The target is an ASCH domain-containing protein from Thalassospira. The site is a patch of loops and helices where aromatic rings lie among charged side chains.

Here is the target's sequence: MTFPTKAISIRQPWCHHILFDGKDIENRDWQTTYRGPVLIHASASFDGYAADRRAFVAKHPESHLGGIVGMVEITDCVSSSTSEWFYGRFGFVLRNPIPLDFIPCKGALGFFTPVFNRSLLQVRSEAA

And here is our starting design, a 70-residue minibinder: MKVLSIALTENGAILHYDDGTSLEVPFGLKNKDARSKVMFSIRRQLRDGRPANEVAADLLAAVEEDRRRR

Folding the sequences together gives this model.
């Protein structure tokens, strides 16, 4: 499996929804011509109330914030969509989400190349 | 009193009770993305079968906690 060098930082719980709940739009106030695979970096920040963050952290321990959590393909950038996940000025259309083993690393705005040991990139195992 | 349903608005939720009354609950969040994410969380929980009264109770507690922190 080939892993991209490009990443996008997304606040939780949206990463979880992309990877596990069929979220097919990433909302942004900027547009892109990029099409192809991108790593999903889970921001250290959380969208929601403090109680929502506590519940999320309890259910998904520290490995789900502040690092790489998965990858996905960006297939389009739209300014309108019938997807229930679309609410922003622009939506990046997503397909083929793949959960990856968590790798802590710093995020950045926009698309960026994260700094971490790339030999750690691995599709998330279901083994106990 | 039991919340039977939750109607989402641009800036909050309307809780509909089993006695026919309702309560408007503003989210109290400045950022549109944050409000949208709260709305999606509520909608998904209801779709996944979580009882409306439990979702409403968590919303009310979270809103009240957020107000106290300001």
């Amino acid at each position: 499996m080939t892993f991209p060098t490009k990443a996008i930082s997304i606040r939780q719980p949206w990463c979880h929804h992309i990877l596990f709940d069929g979220k097919d739009i990433e909302n942004r106030d900027w547009q892109t011509t990029y099409r192809g695979p991108v790593l999903i970096h889970a921001s250290a920040s959380f969208d929601g109330y403090a109680a929502d963050r506590r519940a999320f952290v309890a259910k998904h321990p520290e490995s789900h914030l502040g690092g790489i959590v998965g990858m996905v393909e960006i297939t389009d950038c739209v300014s309108s969509s019938t997807s229930e996940w679309f609410y922003g000025r622009f939506g990046f259309v997503l397909r083929n989400p793949i959960p990856l083993d968590f790798i802590p690393c710093k995020g950045a705005l926009g698309f960026f190349t994260p700094v971490f040991n790339r030999s750690l990139l691995q599709v998330r195992s279901e083994a106990a | 009193m039991k919340v039977l349903s939750i109607a989402l608005t641009e800036n909050g939720a309307i809780l509909h009770y089993d006695d026919g009354t309702s309560l408007e609950v503003p989210f109290g969040l400045k950022n549109k993305d944050a409000r949208s994410k709260v709305m999606f969380s509520i909608r998904r929980q209801l779709r996944d079968g979580r009882p409306a009264n439990e979702v409403a109770a968590d919303l009310l507690a979270a809103v009240e906690e957020d107000r106290r922190r300001r």

The binder's first helix faces the target's Trp14, Asp47, Glu84, Trp85 and Tyr87, while its second faces Tyr49 and Arg54. Nothing here is measured: the structures are predictions, and every statement about binding is inferred from them.

We begin with Asp33→Glu in the binder's first helix, and the variant is expected to be a weaker binder than the start. The aspartate only grazes the target's Tyr87. Glutamate carries the same charge on a longer arm, but the variant cannot be placed reliably on the target, so the contacts leave the loss unexplained. We keep the starting design.

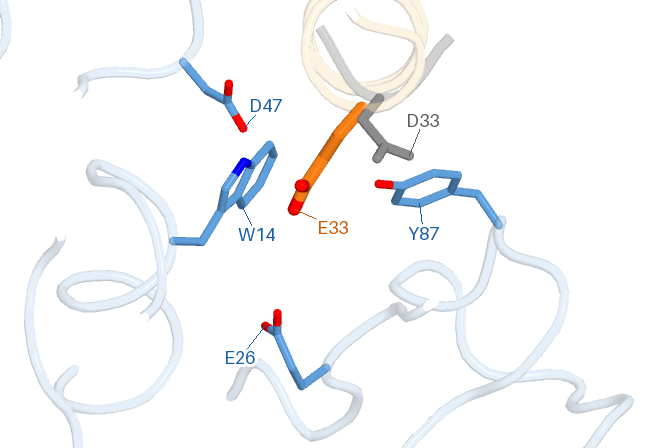
Asp33→Glu, with the old side chain gray, the new one orange, and target residues Trp14, Glu26, Asp47 and Tyr87 blue. Only one of the repeated predictions is pictured each time, with dashes for its possible hydrogen bonds; the text counts only contacts that most of the models share.

In the second helix, Asp66→Arg is expected to give a much weaker binder. The aspartate rests against the target's Tyr49, whereas the arginine variant has no dependable bound structure. Reversed charge or extra length could be responsible, and the aspartate stays.

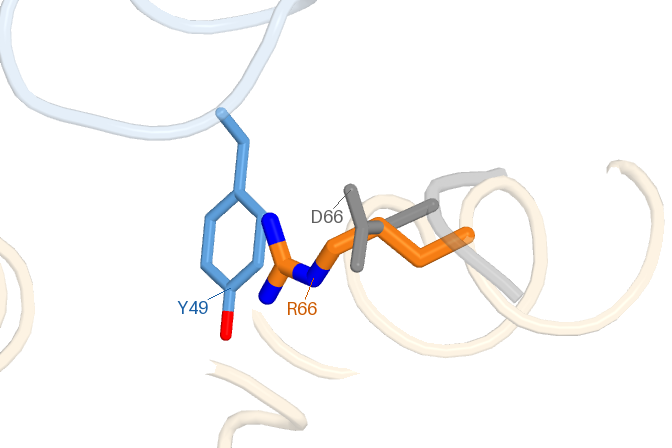
Asp66→Arg laid onto the earlier design's pose, beside target Tyr49.

Next door we try Glu65→Leu, and again expect a far weaker binder. The glutamate forms a salt bridge with the target's Arg54. Leucine cannot pair with that charge, which may be why no convincing complex emerges. The start is still the best design so far.

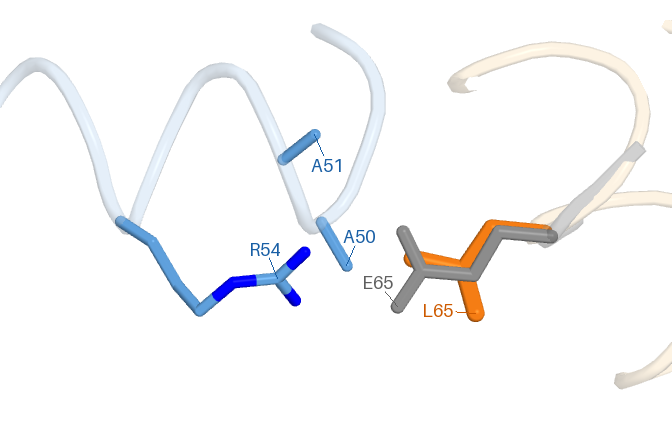
Glu65→Leu laid onto the earlier design's pose, with target Ala50, Ala51 and Arg54.

Back in the first helix, Lys37→Tyr is expected to make a much stronger binder. Lysine lies against the target's Trp14 and Asp47; tyrosine keeps both and also reaches Pro13, His17 and Asp52. Elsewhere, the binder's Ala34 meets target Asp47, and its Arg44 leaves target Trp85. A broad, rigid ring plausibly fills this space better than a flexible chain. We carry Tyr37 forward.

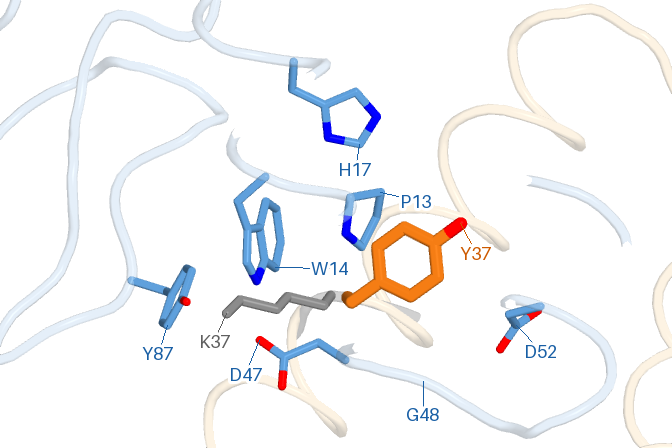
Lys37→Tyr among target residues including Pro13, Trp14, His17, Asp47 and Asp52.

On that background, Ala62→Thr in the second helix yields what is expected to be a far weaker binder. Alanine's methyl group sits against the target's Tyr49, and the variant's placement is too uncertain to read. Threonine branches right beside the backbone, which may suit this helical position poorly. We keep alanine.

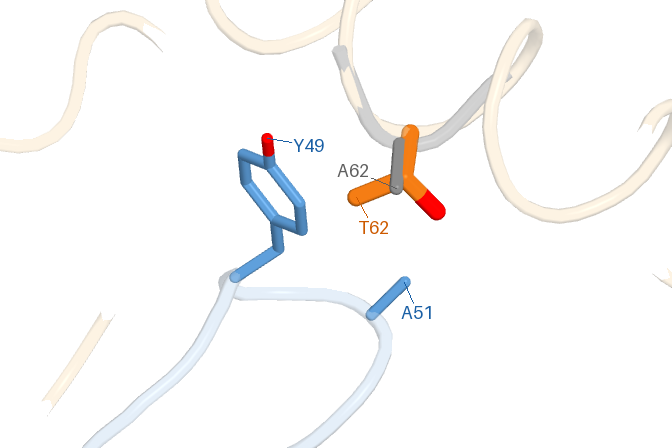
Ala62→Thr laid onto the earlier design's pose, near target Tyr49 and Ala51.

The next trial combines Ser36→Asp, Arg47→Lys and Arg69→Leu, and the expectation is a much weaker binder. In the first helix, position 36 still touches target Tyr87 and position 47 still pairs with target Glu84. In the binder's tail, leucine removes a positive charge near target Arg54 but nearly loses touch with Ala50. The binder's Asp33 also loses its hydrogen bond and packing with target Tyr87. That may contribute, but we cannot single out one substitution, and none is kept.

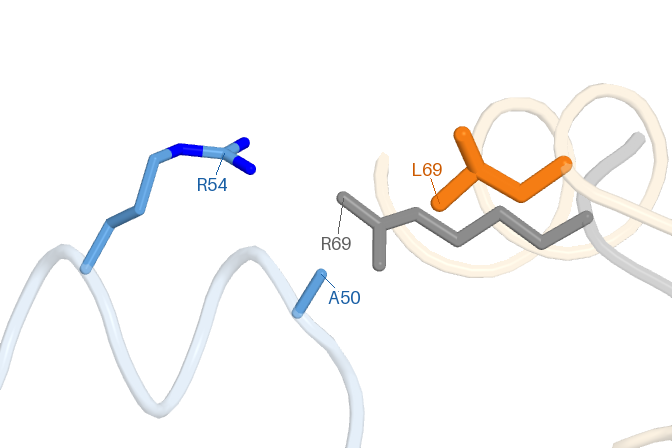
Arg69→Leu with target Ala50 and Arg54.

With Arg44→Ala, Ala62→Leu and Val63→Thr together, the design is expected to be a weaker binder. Alanine removes a salt bridge from the first helix to the target's Asp21, while both new residues in the second helix still meet target Tyr49. The lost charge pair is one possible cause, and a bulkier, more polar surface against the ring is another. All three are set aside.

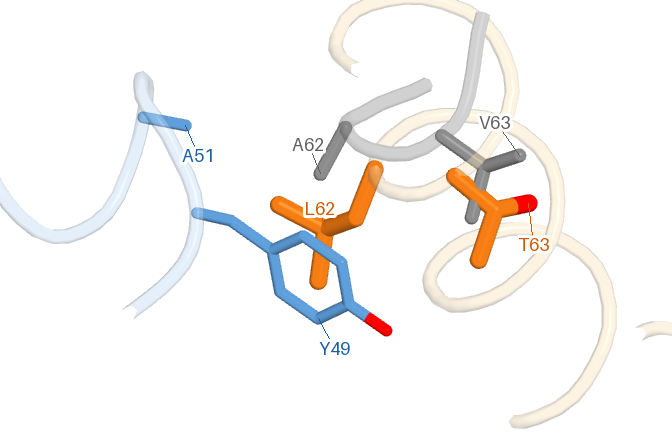
Ala62→Leu and Val63→Thr beside target Tyr49 and Ala51.

Now take Glu65→Gln, which is expected to be a far weaker binder than the best design so far. The salt bridge to target Arg54 becomes a hydrogen bond, and the binder's Val63 comes away from target Tyr49. Glutamine has nearly the shape of glutamate, so this suggests that the charge itself matters, as the leucine result also implies. Glu65 stays.

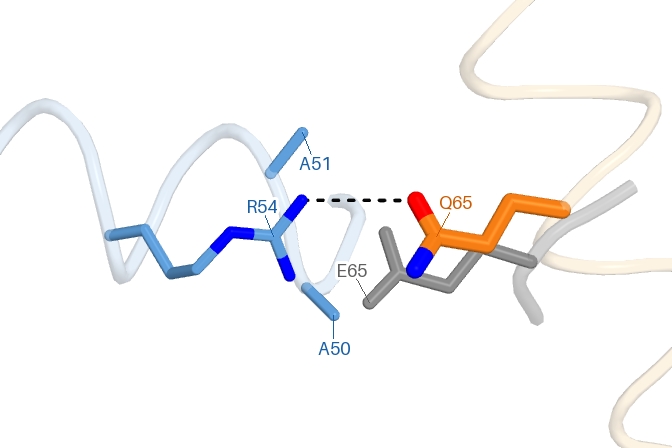
Glu65→Gln with target Ala50, Ala51 and Arg54.

Ser36→His, in the first helix, is expected to produce a stronger binder. Both residues touch the target's Tyr87, but histidine offers a ring, probably a fuller partner for tyrosine. The binder's Lys32 also gains a salt bridge to target Asp29, although its Tyr37 loses contact with target His17. The best design so far now has both His36 and Tyr37.

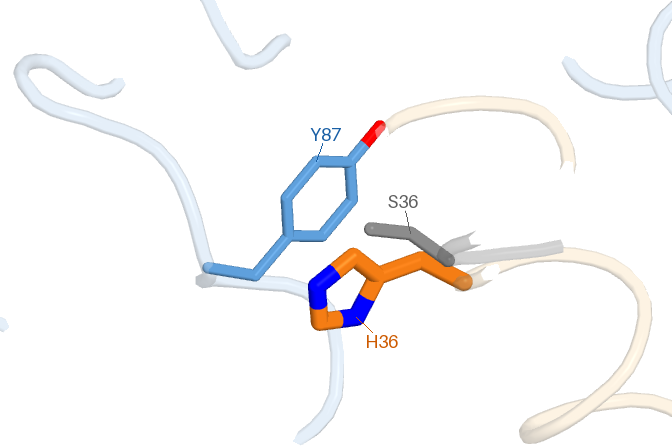
Ser36→His beside target Tyr87.

We repeat Glu65→Gln with His36 in place, and the variant is expected to be a weaker binder. Once more, a hydrogen bond replaces the salt bridge to target Arg54. The penalty is smaller this time, but both backgrounds favor the charged side chain, and we retain it.

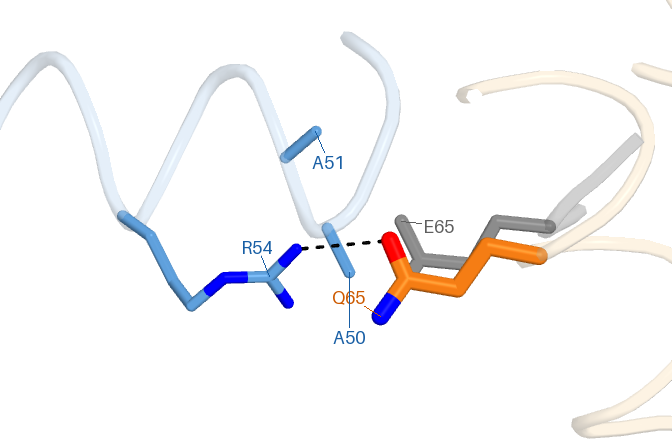
Glu65→Gln, shown again with target Ala50, Ala51 and Arg54.

From Val38→Phe in the first helix, we expect a much weaker binder. Valine lies against target Tyr49, and phenylalanine reaches Asp52 as well. However, the binder's Tyr37 loses target Asp47 and Asp52, and the backbone hydrogen bond to Tyr49 shifts from binder Phe27 to Gly28. The larger ring seems to gain its contact by displacing its neighbors, so valine remains.

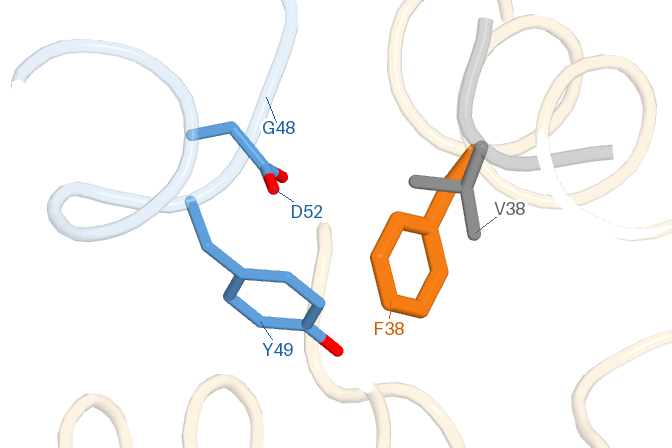
Val38→Phe with target Gly48, Tyr49 and Asp52.

Around the start of the first helix, Asn31→Arg, Asp33→Ser and Ala34→Thr together are expected to give a stronger binder. Serine gives up the aspartate's contacts with target Tyr87, but replaces a negative charge near target Asp47 with a hydrogen bond to it. Threonine keeps alanine's contact with Asp47, adds a hydrogen bond there, and touches target Gly48. In the loop, arginine lies against target Arg11 despite their like charges, where asparagine only brushed it. The binder's Lys32 loses its salt bridge. Better partners for Asp47 are a plausible explanation, though no substitution is tested alone. All three go forward.

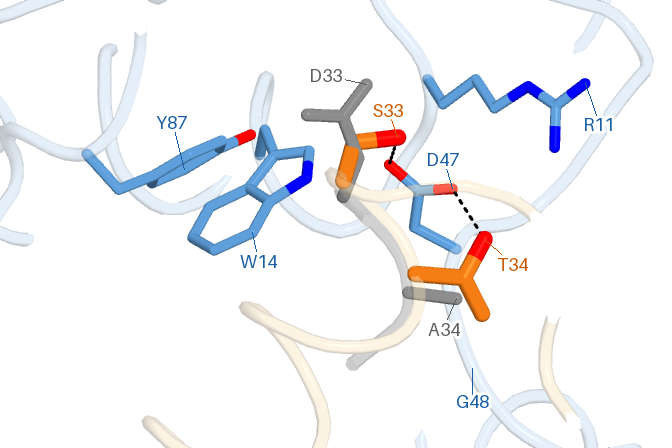
Asp33→Ser and Ala34→Thr with target Arg11, Trp14, Asp47, Gly48 and Tyr87.

A variant carrying Phe27→Asn, Lys32→Arg and Leu59→Val is expected to be a far weaker binder. Beforehand, the loop backbone at Phe27 hydrogen-bonds to target Tyr49, Lys32 in the first helix leans on target Tyr87, and Leu59 in the second skims Tyr49. Afterward, there is no trustworthy complex to inspect. Shrinking two hydrophobic residues might unsettle the binder's own fold, but that is conjecture. We keep none of them.

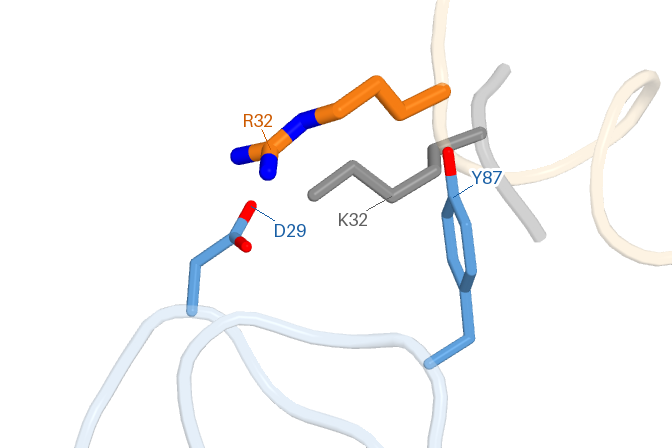
Lys32→Arg near target Asp29 and Tyr87.

For Phe27→Tyr, Arg31→Pro and Arg69→Gln, all outside the helices, the expected result is a much weaker binder. Position 27 keeps its backbone hydrogen bond to target Tyr49, but proline and glutamine scarcely reach target Arg11 and Ala50, which the arginines rest against. The binder's Leu29 also yields its place on Tyr49 to Lys30. Proline may reshape the loop, though its effect cannot be separated from the others. The best design so far is unchanged.

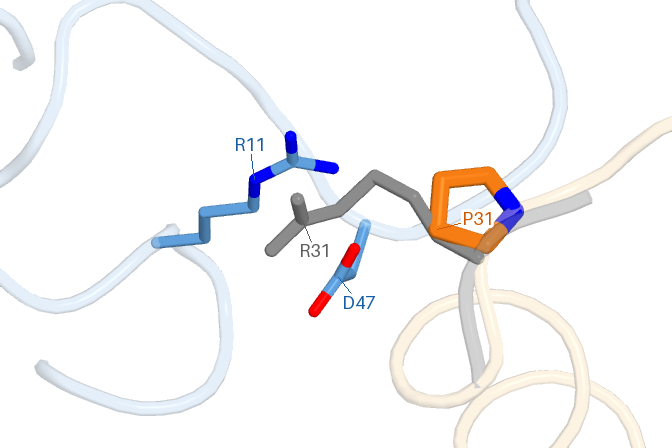
Arg31→Pro with target Arg11 and Asp47.

Ala62→Lys is expected to leave the binder about as strong as before. Lysine keeps the contact with target Tyr49, extends to Ala51 and forms a salt bridge with Asp52. Perhaps the cost of ordering and desolvating a long, charged chain cancels those gains. Size alone, then, is unlikely to explain the threonine result here. Alanine stays.

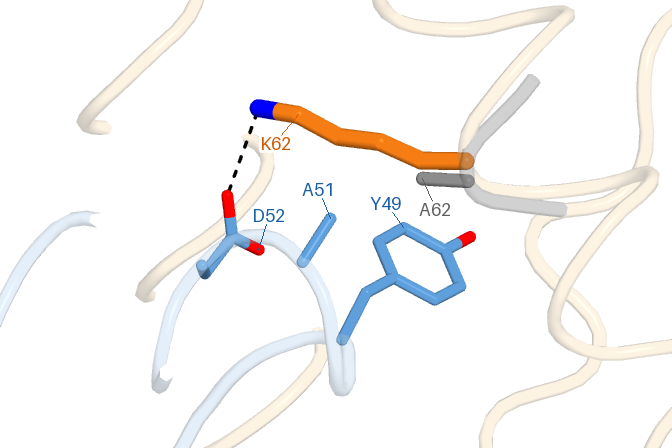
Ala62→Lys with target Tyr49, Ala51 and Asp52.

With Lys32→Leu in the first helix, we expect a binder of similar strength. Either side chain lies against the target's Tyr87, which suggests that a hydrocarbon surface is enough here and the charge is dispensable. The substitution is not carried forward.

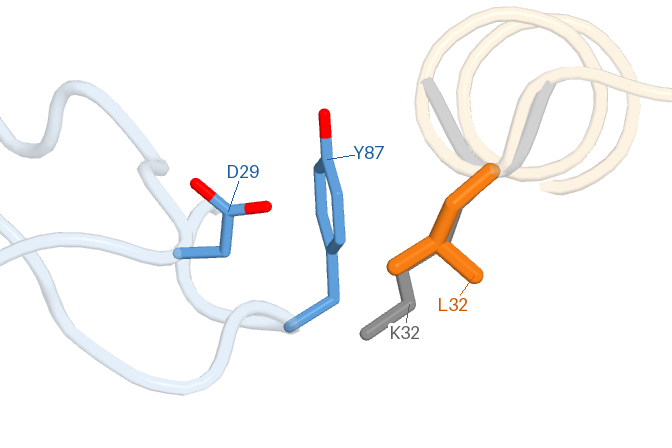
Lys32→Leu near target Asp29 and Tyr87.

Combining Arg31→Glu, Phe40→Ile and Ala62→Lys is expected to make a far weaker binder. The loop glutamate forms a salt bridge with target Arg11, but also sits near the negative Asp47. In the first helix, isoleucine keeps target Trp85 and trades His17 for Trp14, while Lys62 again pairs with target Asp52. The binder's Thr34 loses its hydrogen bond to Asp47, and the loop's contacts with target Tyr49 rearrange. Since Lys62 alone makes little difference, suspicion falls on the other two substitutions or on the combination. None is kept.

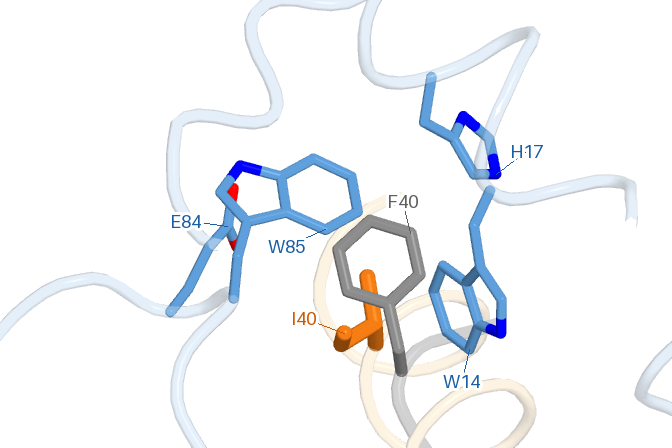
Phe40→Ile among target Trp14, His17, Glu84 and Trp85.

The best design overall therefore carries Asn31→Arg, Asp33→Ser, Ala34→Thr, Ser36→His and Lys37→Tyr, and is expected to be a much stronger binder than the start, with a confidently predicted interface.

Here is its sequence: MKVLSIALTENGAILHYDDGTSLEVPFGLKRKSTRHYVMFSIRRQLRDGRPANEVAADLLAAVEEDRRRR

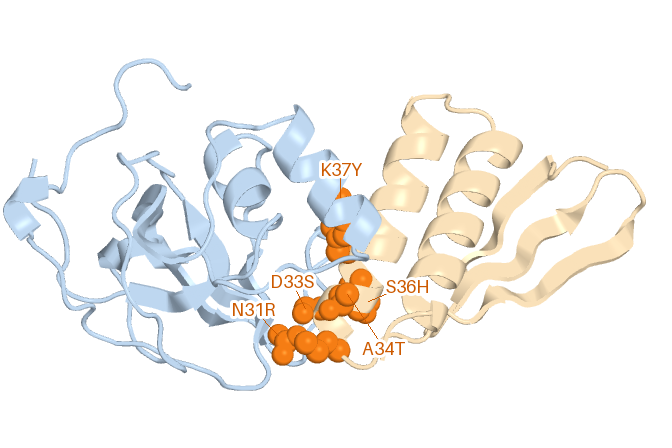
The final complex, with the target pale blue, the binder pale orange, and side chains that differ from the start as orange spheres.

So what does this target want from a binder? In the first helix, the predictions most clearly favor tyrosine at position 37, spanning the target's Pro13, Trp14, His17, Asp47 and Asp52, with histidine at 36 against target Tyr87. They also favor small hydroxyl side chains at 33 and 34 facing target Asp47, at least in company with the binder's Arg31. The favored design retains Phe40 against target His17 and Trp85, and arginines at 44 and 47 facing the target's acidic Asp21 and Glu84, though those positions are never varied alone.

In the second helix, the predictions favor a negative charge at 65 to pair with target Arg54. Around target Tyr49, they favor keeping the binder's compact Val38, Ala62 and Asp66, alongside Val63 and the loop backbone at 27. Lysine is tolerated at binder position 62, as is leucine at 32, with no predicted gain.

The changes to avoid in the binder are a neutral residue at 65, arginine at 66, threonine at 62, glutamate at 33 and a bulky ring at 38, where an added contact appears to come at the expense of those already in place.